The target was a SET domain-containing protein from Archaea.

Target sequence: MPDIVVKKSRISGIGVFAARDFKEGDIVLKWDTGYILTKAEFEKMTREDKRYITFFDKKYVFMQPPERYVNHSCNPNTIGKDFCDVANKDISKGEEITSDYSDYADEDLNFECRCKGKSCKGFVKYQAPKDNI

Starting binder sequence: GLTVDPGGLVTYRHAGREAAYQLPLPRIRFRSRAELDRVNEEILAALQRVIGEILADPSLSPREADEIILAFLEQPDARYDADLAELEAQ

Co-folded model of the target and the binder:
Amino acid sequence: MPDIVVKKSRISGIGVFAARDFKEGDIVLKWDTGYILTKAEFEKMTREDKRYITFFDKKYVFMQPPERYVNHSCNPNTIGKDFCDVANKDISKGEEITSDYSDYADEDLNFECRCKGKSCKGFVKYQAPKDNI
Amino acid sequence: GLTVDPGGLVTYRHAGREAAYQLPLPRIRFRSRAELDRVNEEILAALQRVIGEILADPSLSPREADEIILAFLEQPDARYDADLAELEAQ
């Protein structure tokens, strides 16, 4: 039995959904870390292509299927840990898998949130620290 | 591009290549939750196979593959989608 399936998101575009129940702390997805960019390579990318990049543990990971289809939520059901999407609460079979994209940006992030959560502000914003060393 | 007809035939073309395959989306009215669940599992498995074929095409960039997958996922059997949503709300 697979852990997840890919189908049309209820949030935006393509989505990832639980194919079984997960308990808090379970690994939902292990990321393919075989394609990591340097900061210089990342900085040369267009804004559109940067949407494929997750900044995690000081690395720019070019996200692969299916993990690249995980959509943003202001109240996500996973958190990034050890290059995995780890359940941050119990997840039932059939729920859409989500993460908070503001946790994975190395630059300002600003886009409309479509998660439709009760406490959602309709807007995702992350401002990168401006104090460089 | 990608084209999908009402009968579930998926056709795509890229760089002079052409591929087509038939999505097995039967037109059904569900009589029980157990019947719905069984059919839903079959359809979900078919969807995963189609997505896997698109992702396995080495001639597609990530962006091209994702565009084709999304176009495929946007093609509904409106009667079937409505039946599933109605039963799932119960």

All structures were computed, and each effect came from comparing predicted interfaces rather than from measurement.

Design 1 was I51L+D66N. In binder helix 1, Ile51 had packed on target Val6. In helix 2, Asp66 had formed a salt bridge with target Arg68 and hydrogen bonds with Tyr52 and Tyr69. The variant was predicted to bind far less readily than the start, and no reliable pose emerged. Asparagine resembles aspartate but has no charge, so losing the salt bridge may have mattered, though Leu51 could have contributed.

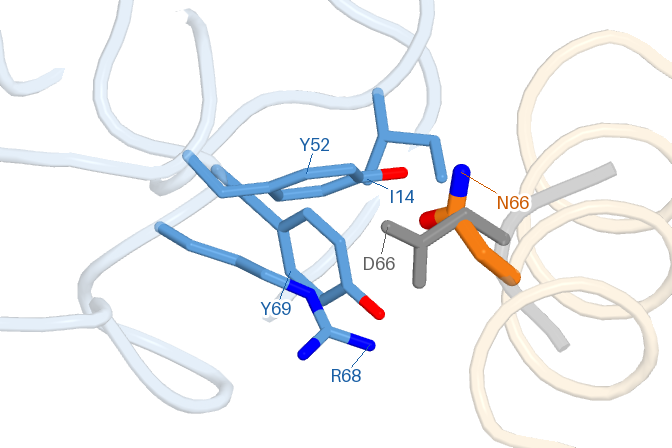
D66N overlaid on the earlier pose near target Tyr52, Arg68 and Tyr69, with the old side chain gray, the new one orange and target residues blue. In every panel, a dashed line is a polar contact in that particular model; the discussion ignores those that don't recur across predictions.

Design 2 was L55Y+L73Q. Leu55 in helix 1 had rested on target Pro65, and Leu73 in helix 2 on target Lys7, Lys8 and Ile14. The modelled grip loosened sharply relative to the start. The binder could not be placed with confidence. A bulky ring at 55 or a polar amide at 73 may have fitted these nonpolar contacts poorly.

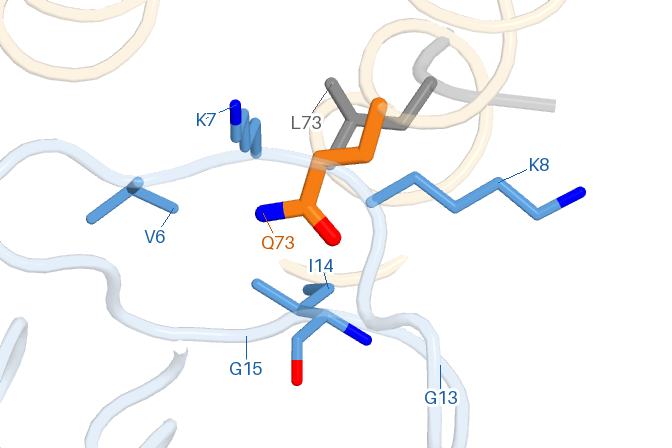
L73Q overlaid on the earlier pose near target Lys7, Lys8 and Ile14.

Design 3 was P6A+P76F. Neither binder proline, Pro6 in a loop or Pro76 in helix 2, had touched the target consistently. The predictions suggested stronger binding than the start, and this became the running best. The new residues made no steady contact either. Elsewhere, Asp66 gained packing on target Ile14, Leu73 on Val6 and Asp77 on Lys8, while Leu44 left target Val5 and Glu74 lost its salt bridge to Lys8. Proline disrupts helical hydrogen bonding, so replacing Pro76 may have steadied helix 2, but neither mutation was tested alone.

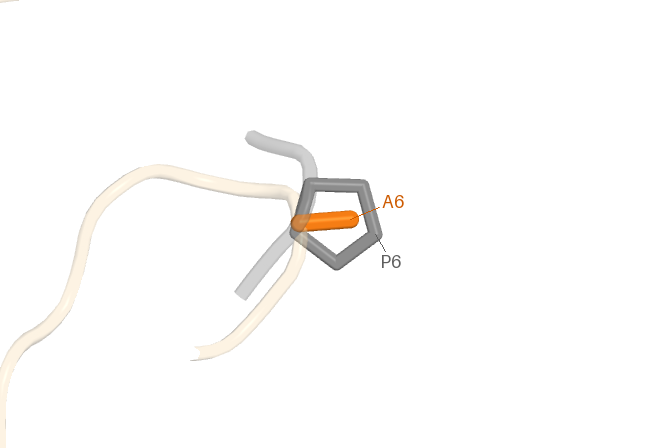
P6A, with no target residue near enough to draw.

Design 4 was R63L+D66V, both in helix 2. Arg63 had packed on target Glu48 and Tyr52 and formed a salt bridge with Glu48, while Asp66 had engaged target Ile14, Arg68 and Tyr69. The binder was now predicted to bind far less readily than the running best, with no dependable pose. Nonpolar replacements could supply neither salt bridge, a likely cost beside these charged target residues.

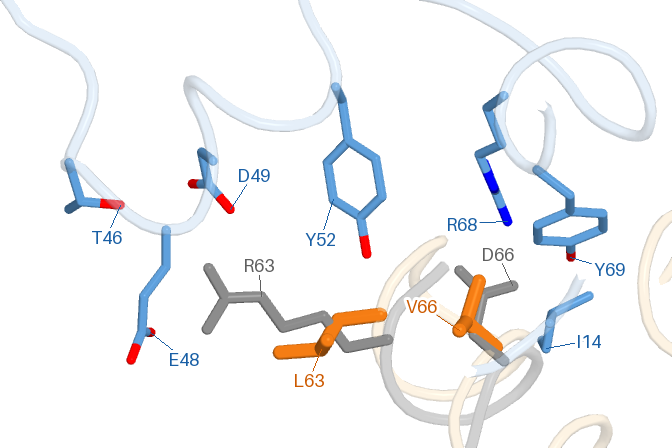
R63L+D66V overlaid on the earlier pose near target Glu48, Tyr52, Arg68 and Tyr69.

Design 5 was H14Y+L55N. Binder His14, in a loop, had made no steady contact, and Leu55 had packed on target Pro65. The computed grip neither tightened nor loosened appreciably, so the running best stayed. Tyr14 remained off the interface, while Asn55 kept the Pro65 contact and added a hydrogen bond to target Tyr69. That bond may have only offset the cost of shielding an amide from water.

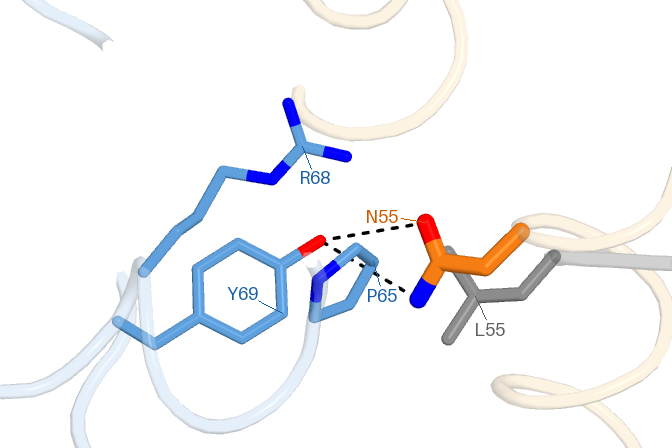
L55N beside target Pro65, Arg68 and Tyr69.

Design 6 was D66Y+L73W. Asp66 had bonded to target Arg68 and Tyr69, and Leu73 had lain against target Val6, Lys7, Lys8 and Ile14. In the model, this variant seemed to bind far less strongly than the running best. Its placement was uncertain. Two large rings may have crowded helix 2 away from the target, and the charge at 66 was also gone.

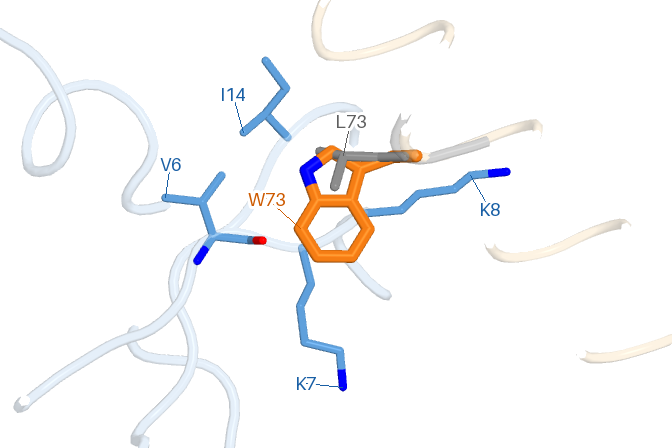
L73W overlaid on the earlier pose near target Val6, Lys7, Lys8 and Ile14.

Design 7 was R63H+D66G, replacing the binder's salt-bridge partners for target Glu48 and Arg68. The binder was predicted to bind far less readily than the running best. His63 only grazed target Ile133, Gly66 only brushed Ile14, Tyr69 and Ile133, and binder Asp77 left target Lys8. Histidine is shorter than arginine and mostly neutral, and glycine has no side chain, which probably explained the missing bridges.

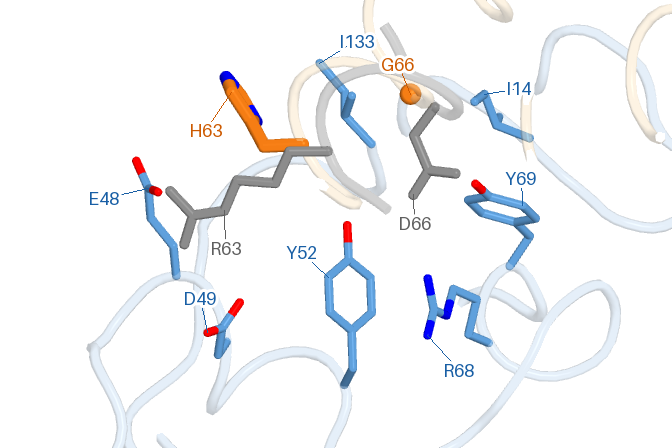
R63H+D66G near target Ile14, Glu48, Arg68, Tyr69 and Ile133.

Design 8 was G7A+L73F. Binder Gly7, in a loop, had lacked steady contacts, and Leu73 had touched target Val6, Lys7, Lys8 and Ile14. The predicted grip loosened greatly against the running best. Ala7 made no steady contact, and Phe73 kept the first three partners but lost Ile14. Binder Ile51 left target Val6, and Asp77 traded packing on target Lys8 for a salt bridge. The ring may have wedged the surfaces apart, although replacing a flexible glycine could also have strained the binder.

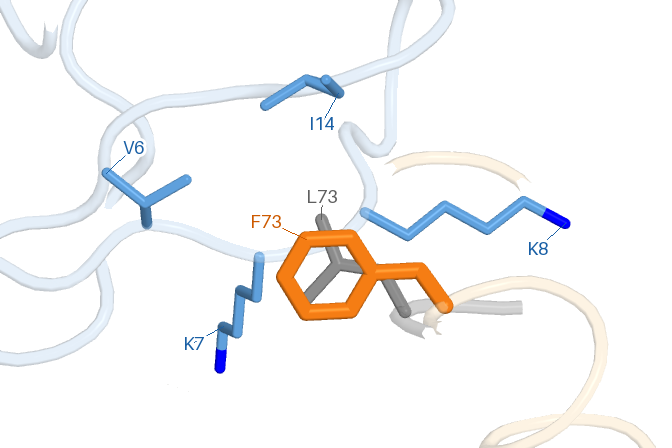
L73F beside target Val6, Lys7, Lys8 and Ile14.

Design 9 was T11V+L73A. Thr11, in binder strand 2, had made no steady contact, while Leu73 had covered target Val6, Lys7, Lys8 and Ile14. The computed result pointed to stronger binding, and both mutations were carried forward. Val11 stayed off the interface, Ala73 touched only Lys7 and Lys8, and binder Leu44 moved from target Lys7 to Val5. A small, helix-favoring residue may have seated more easily against this target strand, despite having fewer partners. Valine might also have stabilized the binder's own strand.

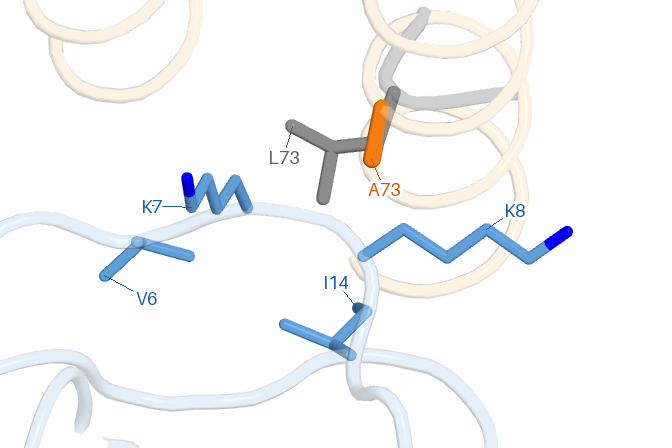
L73A beside target Val6, Lys7, Lys8 and Ile14.

Design 10 was T3A+A6D. Neither binder Thr3, in strand 1, nor Ala6, in a loop, had contacted the target steadily. The binder was predicted to bind about as before, and the mutations were not kept. Both new residues stayed off the interface, which probably explained the tolerance. Binder Asp66 lost its hydrogen bond to target Tyr52 without evident cost.

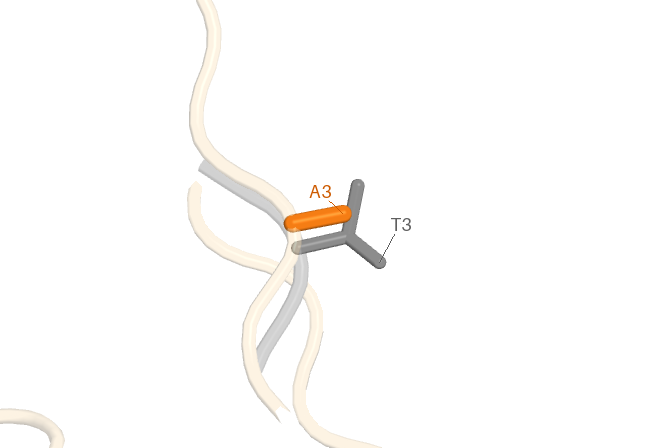
T3A, with no target residue within drawing range.

Design 11 was L47F+Q48L, both in helix 1. Leu47 had only skimmed target Val6 and Lys7. Gln48 had packed on target Val5 and Val6 and hydrogen-bonded to the Val6 backbone. The modelled grip was far looser than that of the running best, and no trustworthy pose was found. Leucine's side chain cannot make that hydrogen bond, and Phe47 may have added unwelcome bulk.

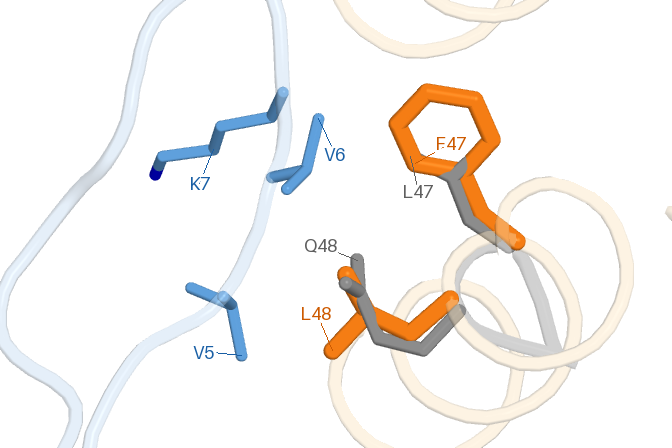
L47F+Q48L overlaid on the earlier pose near target Val5, Val6 and Lys7.

Design 12 was Q48W+A73W. Gln48 had held target Val5 and Val6, and Ala73 had sat against target Lys7 and Lys8. The variant was predicted to bind far less strongly than the running best. Its position on the target was unresolved. Tryptophans on both helices probably needed more room than this strand offered.

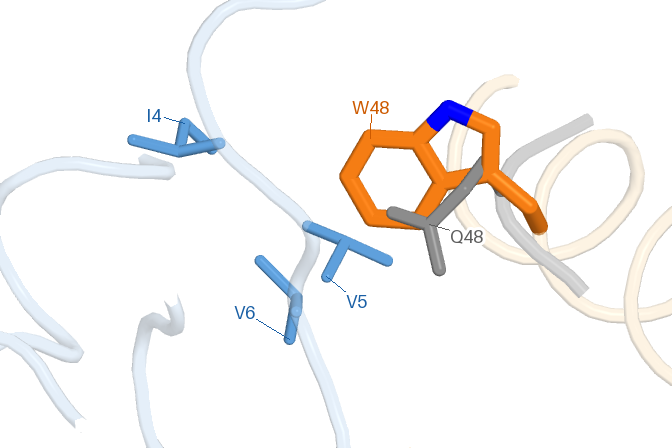
Q48W near target Ile4, Val5 and Val6.

Design 13 was Q48N+L55M. Gln48 had bonded to the backbone of target Val6, and Leu55 had touched target Pro65. The binder was predicted to bind less readily than the running best. Both new residues kept the old contacts, including the hydrogen bond. Binder Leu44 and Leu47 gained packing on target Lys7, and Ile69 on target Tyr69, while Arg63 stopped packing on target Glu48 and Asp66 on Ile14. The shorter amide may have shifted the binder, but the contacts did not clearly explain the decline.

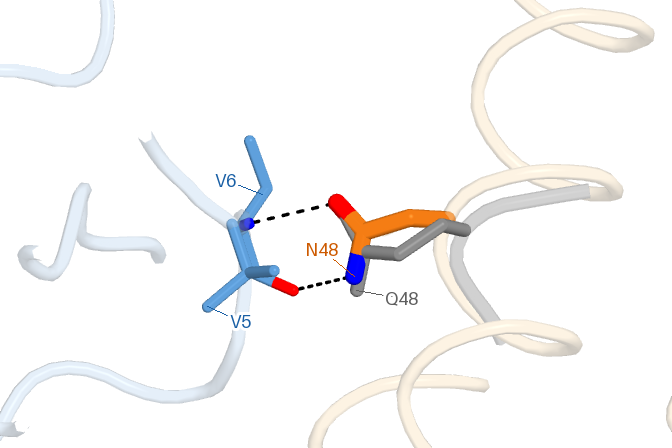
Q48N beside target Val5 and Val6.

Design 14 was L55F+R63M. Leu55 had packed on target Pro65, and Arg63 had formed salt bridges with target Glu48 and Asp49. The computed grip loosened relative to the running best. Phe55 touched both Pro65 and target Tyr69, Met63 kept only packing on Glu48, and binder Asp66 left target Ile14. The added ring contact apparently did not make up for losing a positive charge beside two acidic residues.

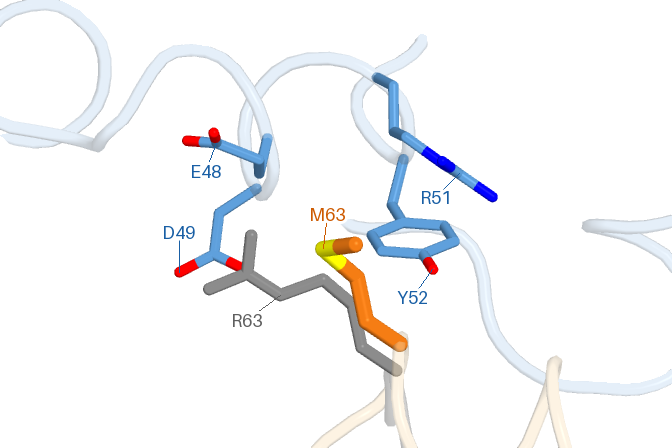
R63M near target Glu48, Asp49, Arg51 and Tyr52.

Design 15 was I43R+L55I, both in helix 1. Ile43 had made no steady contact, and Leu55 had rested on target Pro65. The prediction indicated stronger binding, making this the running best. Arg43 stayed off the interface and Ile55 kept Pro65. Binder Leu47 gained packing on target Lys7, Pro62 on Phe62 and Ile69 on Tyr69, while Asp66 left target Ile14. Isoleucine's branching may have adjusted the fit, or arginine may have suited the binder's surface better; the two effects were not separated.

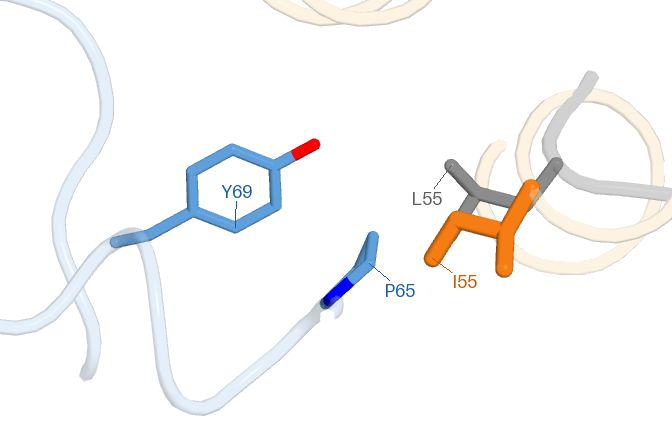
L55I beside target Pro65 and Tyr69.

Design 16 was I69M+L70M, both in helix 2. Ile69 had packed on target Ile14 and Tyr69, and Leu70 on target Gly13 and Ile14. The binder was now predicted to bind far less readily than the running best, and no convincing pose remained. Methionine is also nonpolar but is longer and more flexible, so branched shapes may have mattered around Ile14.

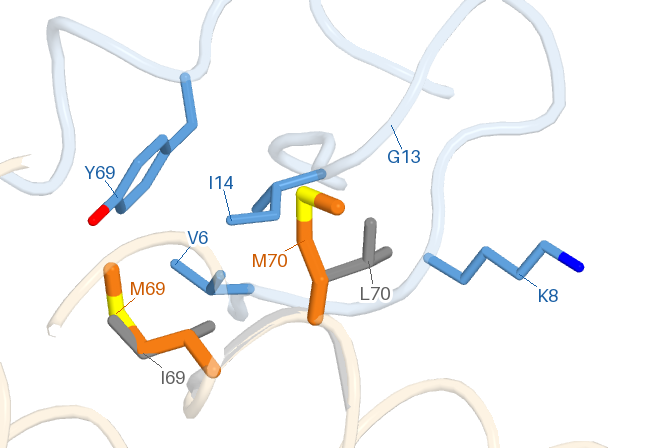
I69M+L70M overlaid on the earlier pose near target Gly13, Ile14 and Tyr69.

Design 17 was Q48P+D66G. Gln48 had bonded to the target's Val6 backbone, and Asp66 to target Tyr52, Arg68 and Tyr69. The predicted grip fell far below that of the running best, with no credible placement. Each helix lost a polar anchor, and both proline and glycine tend to destabilize helices.

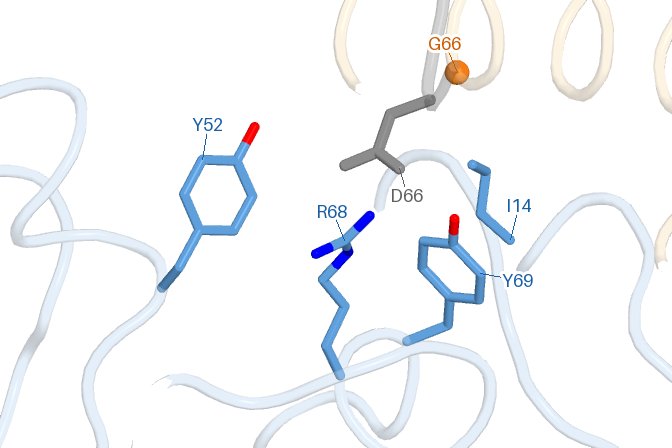
D66G overlaid on the earlier pose near target Ile14, Tyr52, Arg68 and Tyr69.

Design 18 was L47M+D77G. Leu47 in helix 1 had packed on target Lys7, and Asp77 in helix 2 on target Lys8. In the model, the variant seemed to bind far less strongly than the running best. Met47 kept Lys7, but Gly77 made no steady contact. Binder Pro62 left target Tyr52 and Phe62, and Asp66 lost its hydrogen bond to Tyr52, although Ile55 gained packing on target Pro66 and Asp66 on Arg68. Glycine may have loosened helix 2 while removing a negative charge near Lys8.

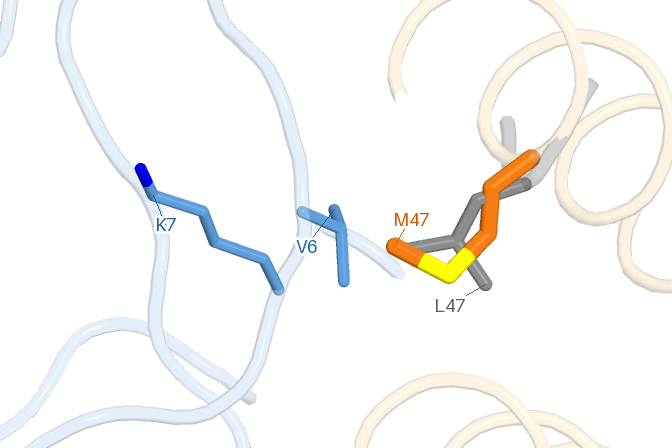
L47M beside target Val6 and Lys7.

The overall best was design 15, carrying P6A+T11V+I43R+L55I+L73A+P76F. It had a confidently modelled interface and was predicted to bind far more strongly than the start.

Final binder sequence: GLTVDAGGLVVYRHAGREAAYQLPLPRIRFRSRAELDRVNEERLAALQRVIGEIIADPSLSPREADEIILAFAEQFDARYDADLAELEAQ

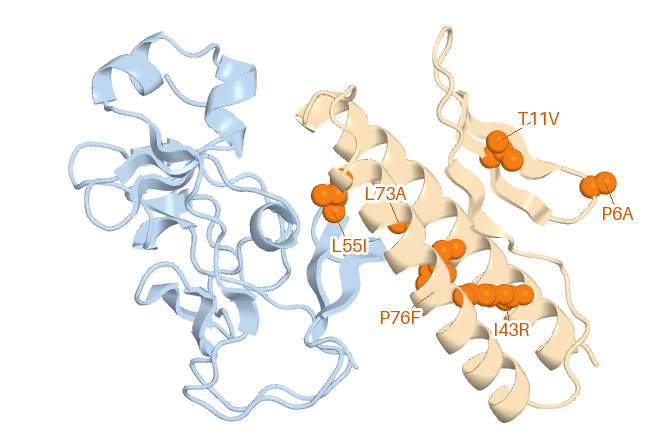
The final complex, with the target pale blue, the binder pale orange and side chains that differ from the start as orange spheres.

Mutations always came in pairs, so single-position preferences remained inferences. On helix 1, the predictions favored Gln48, whose amide reached the target's Val6 backbone, flanked by aliphatic Leu44, Leu47 and Ile51 against target Val5, Lys7 and Val6. Position 55, facing target Pro65, did best with isoleucine and tolerated asparagine.

On helix 2, they favored positive Arg63 opposite target Glu48 and negative Asp66 among target Arg68, Tyr52 and Tyr69; every design that replaced either ranked lower. Pro62 lay on target Tyr52 and Phe62, branched Ile69 and Leu70 covered target Ile14, and small Ala73 sat against target Lys7 and Lys8, with acidic Glu74 and Asp77 also beside Lys8.

The predictions argued against removing the charges at 63 and 66, putting large rings at 48 or 73, and introducing glycine or proline at contact positions in the helices. They favored keeping these polar anchors with compact nonpolar packing around them, and every improvement also included a mutation away from the interface.